A nanobody against a Bacteroidota outer membrane insertion C-signal protein

The target, a Bacteroidota protein annotated as an outer membrane insertion C-signal, has this sequence: MKKIVLLAFFGLFSLTVFSQTTITFHQSNLPFIGVNYQFGERFIPEFRVGTDSYFENMSAELAANYIFKKTDRFEFYGGAGLRVRSFDGVVVPIGLNIYPFEQKDFGFHIEGAPIIGFNDDSIFRGSFGLRYRFVKN

The starting nanobody is: QVQLVESGGGLVQAGGSLRLSCTASGRTFSIKRMAWFRQAPGKEREFLATVSWKSGRTYYMDSVKGRFTISRDKGKNTVYLQMDSLKPEDTAVYYCTAPDGYFYFKDYWGQGTQVTVSS

We number residues sequentially along each chain, without an antibody scheme. Every structure and binding outcome here comes from a prediction model, and none is measured experimentally.

The site combines target strands, around Ser28 and from Ile123 to Phe128, with loops that carry aromatic residues (Tyr54, Phe55, Phe87) and acidic ones (Asp52, Asp88, Asp120, Asp121). The binder's CDR3 lies against the strands, while CDR1, CDR2 and two framework phenylalanines meet the loops. Each step mutates the working design, the best so far, and is compared with it.

Step 1. Y102L, in CDR3, leaves predicted affinity about the same. The binder's Tyr102 makes a backbone hydrogen bond to target Asn29, whereas leucine packs against target Phe124. One contact may simply offset the other, and we keep the starting design.

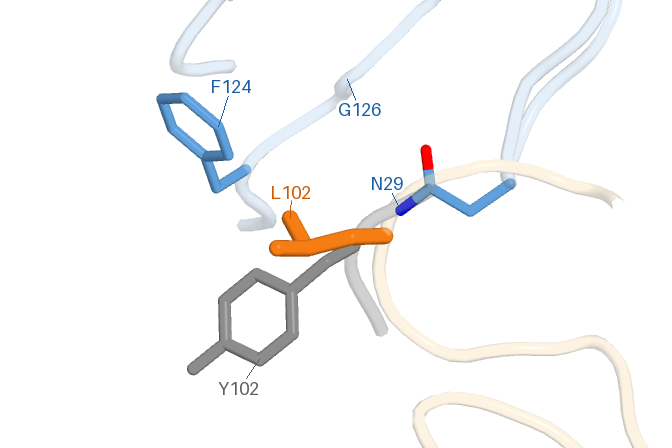
Y102L beside target Asn29, Phe124 and Gly126, with the old side chain gray, the new one orange and the target's residues blue. Throughout, dashed lines are the polar contacts of just the one model drawn; the text follows the consensus of the predictions, so the two can differ.

Step 2. F105I, also in CDR3, ranks worse and is dropped. The binder's Phe105 rests against target Phe128, and a smaller, branched isoleucine may be a poor substitute for that ring. The model cannot place the variant reliably, so this explanation is tentative.

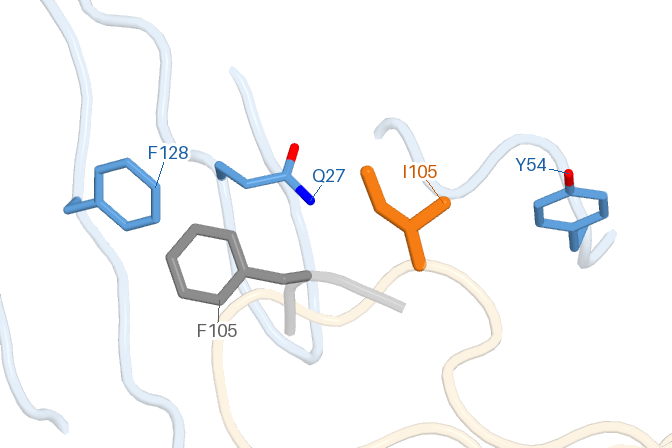
F105I laid onto the earlier pose, with target Gln27, Tyr54 and Phe128.

Step 3. S52T and R57Y in CDR2, with Y104W in CDR3, rank about level with the working design, which stays. Threonine preserves serine's hydrogen bond to target Asp120. Tyrosine trades arginine's salt bridge with target Asp88 for a hydrogen bond to target Arg85. The pose shifts, and tryptophan spreads beyond target Ser28 to Asn29 and Gly126 through Phe128. Broader contact brings no net predicted gain here.

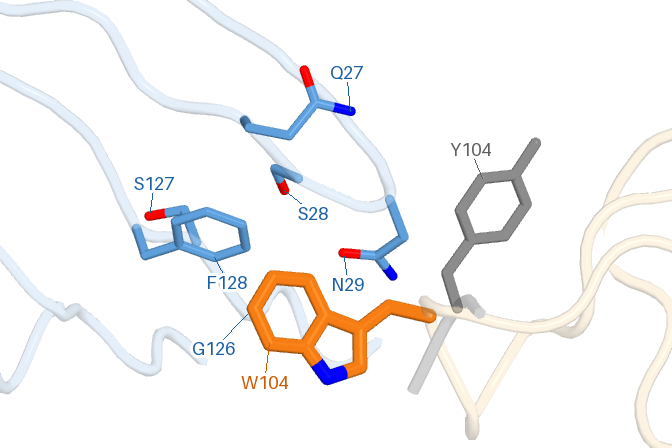
Y104W with the old binder laid onto the new pose, near target Ser28, Asn29 and Gly126 to Phe128.

Step 4. S52L has a large positive predicted effect and gives us a new working design. The binder's Ser52 offers a hydrogen bond to target Asp120; leucine gives that up and packs against target Phe55, Ser86, Phe87 and Asp120. It probably fills a partly aromatic hollow that serine and threonine are too small to occupy. The binder's Arg33 also gains a hydrogen bond to the backbone of target Asn29.

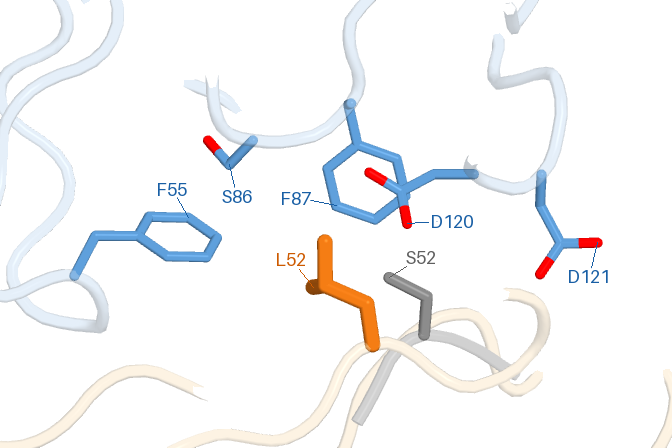
S52L among target Phe55, Ser86, Phe87, Asp120 and Asp121.

Step 5. K32S in CDR1, T50S in CDR2 and D107T in CDR3 together lower predicted affinity, so we discard them. The binder's Lys32 lies along target Phe87, Asp121 and Ile123 and hydrogen-bonds to the Ser122 backbone, while serine only grazes this patch. Position 50 swaps packing on target Phe55 for a hydrogen bond to the Tyr54 backbone, and position 107 loses its hydrogen bond to Tyr54. Lost reach at 32 is plausible, but we cannot separate the three.

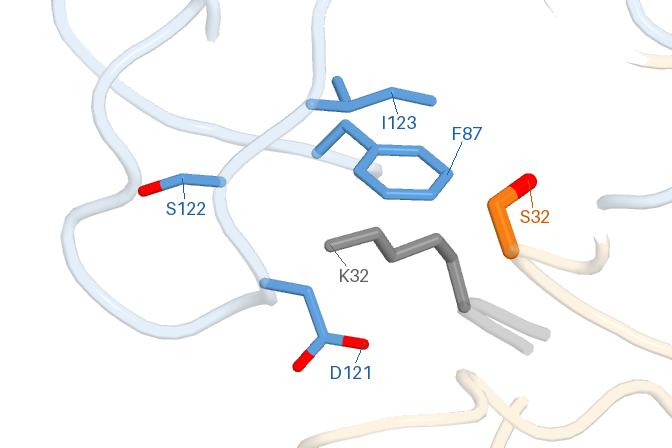
K32S with target Phe87, Asp121, Ser122 and Ile123.

Step 6. With L52R in CDR2 and G101S and F105I in CDR3, the design is expected to be a much weaker binder and is set aside. Of leucine's target partners, arginine retains only Phe87, consistent with a hollow that prefers a nonpolar occupant. Serine keeps glycine's backbone hydrogen bond to target Asn29. Isoleucine touches Asn29 too, where the binder's Phe105 by now has no steady partner.

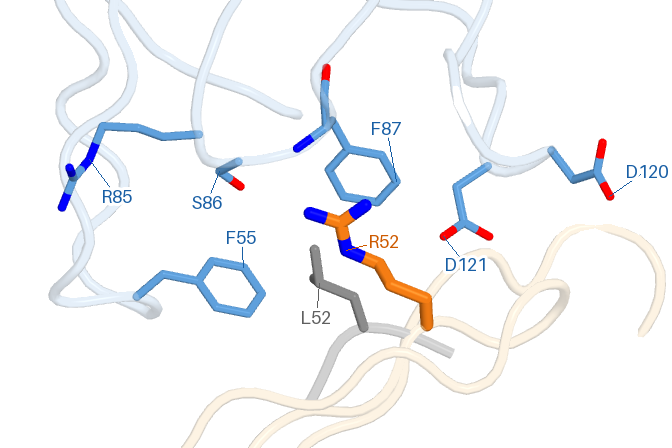
L52R with target Phe55, Arg85, Ser86, Phe87, Asp120 and Asp121.

Step 7. K32R in CDR1, with Y102L and F105K in CDR3, ranks better, and all three enter the working design. Arginine keeps most of lysine's contacts. The binder's Leu102 packs on target Phe124 and Gly126 and makes backbone-to-backbone hydrogen bonds with Asn29 and Gly126. The binder's Lys105 replaces an idle ring, lying against target Asn29 and Tyr54 and forming a salt bridge with Asp52. That charge pairing is an attractive explanation, especially as Y102L alone was neutral earlier, but it is not isolated.

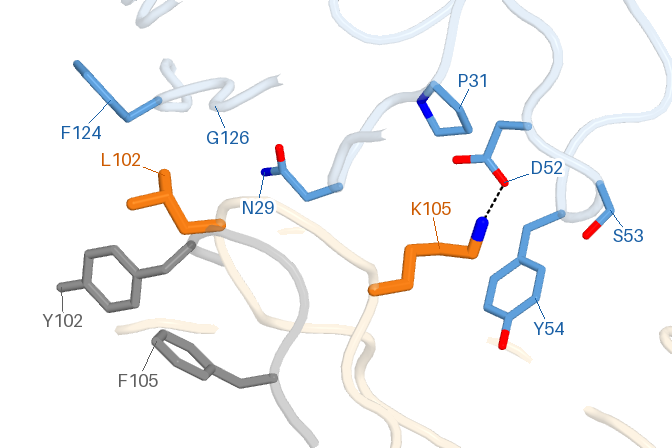
F105K and Y102L with the old binder laid onto the new pose, near target Asn29, Asp52, Tyr54, Phe124 and Gly126.

Step 8. R57K and Y59H in CDR2, plus D107S in CDR3, are strongly disfavored by the calculation and go no further. In the working design, the binder's Arg57 pairs with target Asp88 and Asp120, its Tyr59 packs on target Phe55, Glu56 and Ser86, and its Asp107 hydrogen-bonds to target Tyr54. Smaller side chains may loosen these contacts, though no dependable pose emerges to show it.

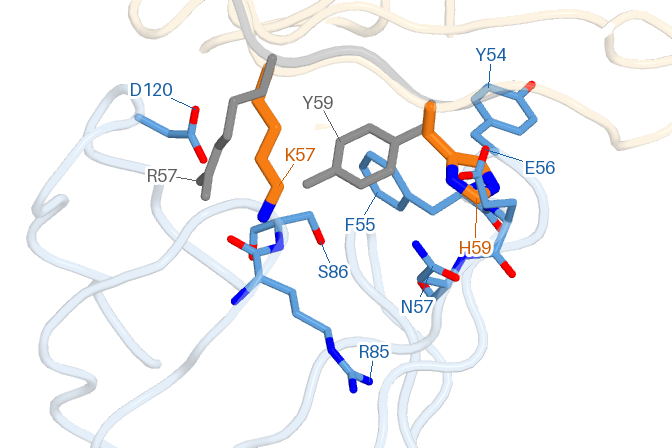
Y59H and R57K laid onto the earlier pose, with target Tyr54 to Asn57, Arg85, Ser86 and Asp120.

Step 9. R33Y in CDR1, with F103L and K105D in CDR3, makes predicted affinity much lower, and we retain the working design. Both binder salt bridges to target Asp52 vanish: tyrosine only packs against the aromatic residues, and aspartate brings a like charge to the area. Leucine keeps most of phenylalanine's strand contacts but misses target Ile110. Leaving Asp52 without a partner probably contributes.

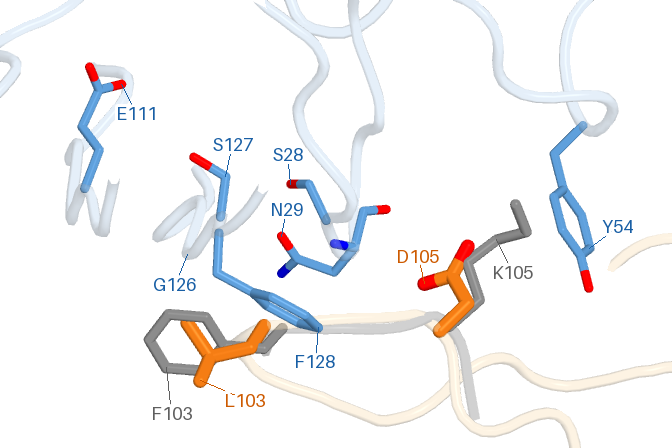
F103L and K105D near target Ser28, Asn29, Tyr54 and Gly126 to Phe128.

Step 10. R57K alone makes no appreciable difference to the ranking, so arginine stays. Lysine keeps the salt bridge to target Asp88 but loses the one to Asp120, and the binder's Tyr59 takes over the hydrogen bond to the target's Arg85 backbone. The decline in step 8 therefore probably involves Y59H, D107S or the combination.

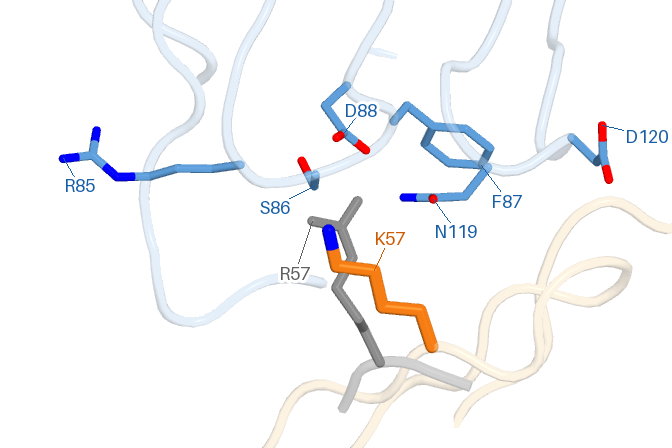
R57K with target Arg85 to Asp88, Asn119 and Asp120.

Step 11. R32Y in CDR1, T50W in CDR2 and F103Q in CDR3 rank far worse and are rejected. The binder's Arg32 and Thr50 hydrogen-bond to the target backbone at Ser122 and Tyr54, respectively, while its Phe103 covers target Ile110 and Gly126 through Phe128. Bulky rings could crowd the first two sites, and glutamine is polar for the third. With the pose uncertain, these remain guesses.

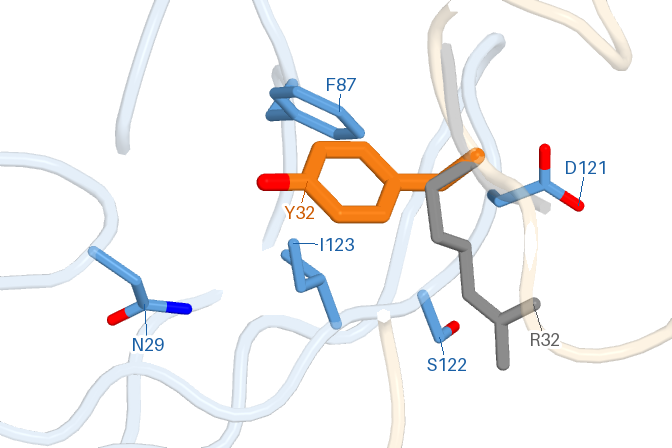
R32Y laid onto the earlier pose, with target Asn29, Phe87 and Asp121 to Ile123.

Step 12. For R32K in CDR1, with G101T and K105I in CDR3, the predicted effect is negative, and the working design stands. Lysine preserves arginine's contacts, and threonine preserves the backbone hydrogen bond to target Asn29. Isoleucine finds no lasting partner, forfeiting the salt bridge to target Asp52. This again suggests a role for the binder's Lys105, although its Leu102 also loses a backbone bond to target Gly126.

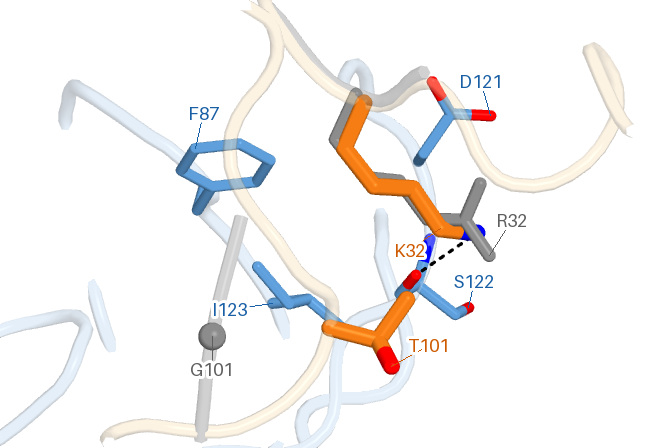
The R32K and G101T variant, with target Phe87, Asp121, Ser122 and Ile123.

Step 13. R33F, in CDR1, is expected to give a weaker binder and is not kept. Phenylalanine packs against target Tyr54, Phe55 and Phe87, but cannot reproduce arginine's salt bridge to target Asp52 or its hydrogen bond to the Asn29 backbone. Since this is a single mutation, we can infer that those polar contacts are worth more than added aromatic packing.

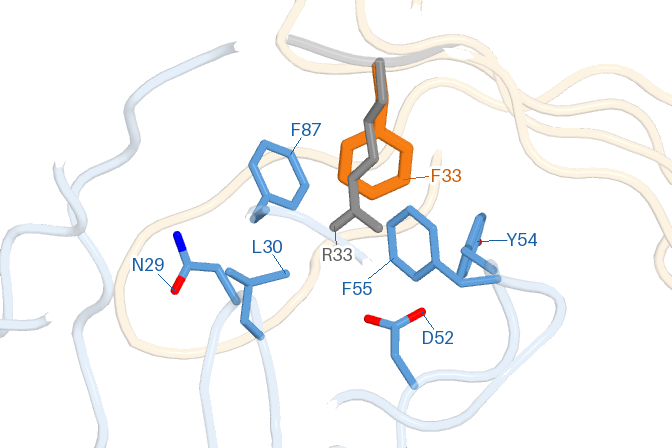
R33F with target Asn29, Asp52, Tyr54, Phe55 and Phe87.

Step 14. The calculation disfavors R57K in CDR2 combined with L102Y and Y104G in CDR3, so we leave them behind. Tyrosine still touches target Phe124 but lacks leucine's backbone bonds to Asn29 and Gly126. Position 104 makes only glancing contact either way, yet the binder's Lys105 loses its salt bridge to target Asp52. Lysine at 57 still pairs with target Asp88 and was neutral alone, which points toward a disturbed CDR3.

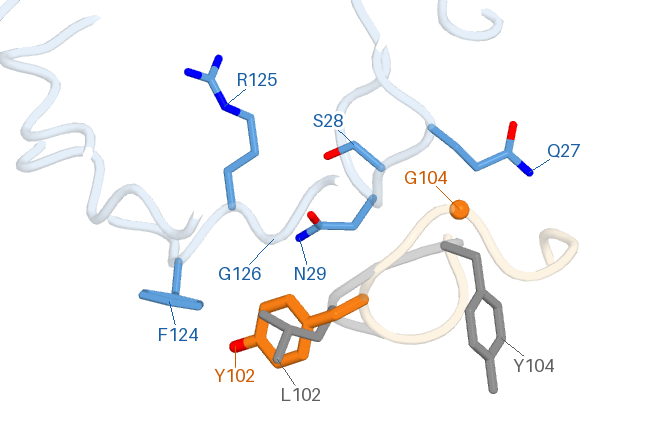
L102Y and Y104G with target Gln27 to Asn29 and Phe124 to Gly126.

Step 15. T50N and R57Y in CDR2, with D107E in CDR3, lower predicted affinity sharply and are not adopted. The binder's Thr50 and Asp107 both hydrogen-bond to target Tyr54, and longer replacements may fit poorly. Tyrosine at 57 also removes the charge facing target Asp88 and Asp120. The model settles on no trustworthy pose, leaving the cause open.

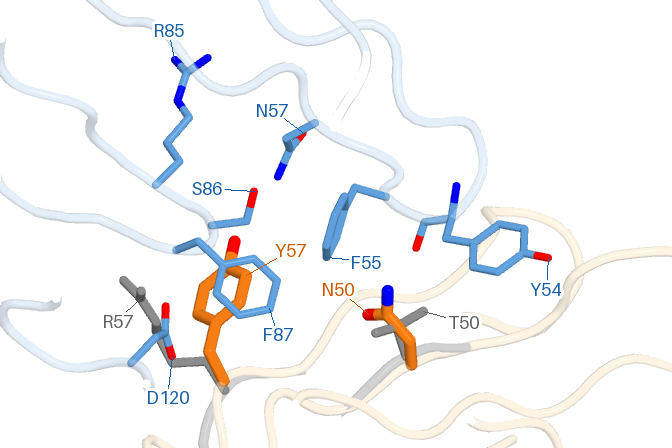
R57Y and T50N laid onto the earlier pose, with target Tyr54, Phe55, Arg85 to Phe87 and Asp120.

The best design overall comes from step 7 and carries K32R, S52L, Y102L and F105K. It ranks far better than the start, with a confidently modelled interface.

Its sequence is: QVQLVESGGGLVQAGGSLRLSCTASGRTFSIRRMAWFRQAPGKEREFLATVLWKSGRTYYMDSVKGRFTISRDKGKNTVYLQMDSLKPEDTAVYYCTAPDGLFYKKDYWGQGTQVTVSS

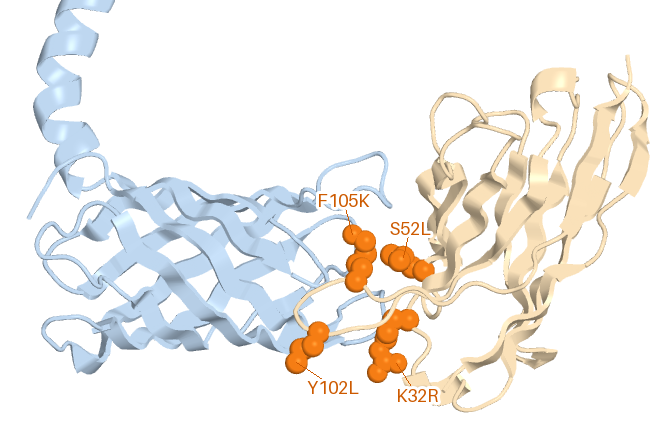
The whole final complex, with the target pale blue, the binder pale orange and side chains that differ from the start as orange spheres.

So what does this target want? The predictions most clearly favor leucine at binder position 52, against target Phe55 and Phe87, and arginine at 33, facing target Asp52. Evidence from combined mutations supports lysine at 105 as a second partner for Asp52, a long basic side chain at 32, and Leu102 and Phe103 along the target's strands. Arginine and lysine serve about equally at 57, opposite target Asp88. The binder's Phe37, Phe47, Thr50, Tyr59 and Asp107 surround the target loop from Tyr54 to Glu56, though none is tested alone.

The predictions argue against an aromatic ring at 33 and, less directly, against arginine at 52, serine at 32, and isoleucine or aspartate at 105. Overall they favor nonpolar packing in the aromatic hollow and positive charge beside the target's aspartates, with the CDR3 backbone bonds intact.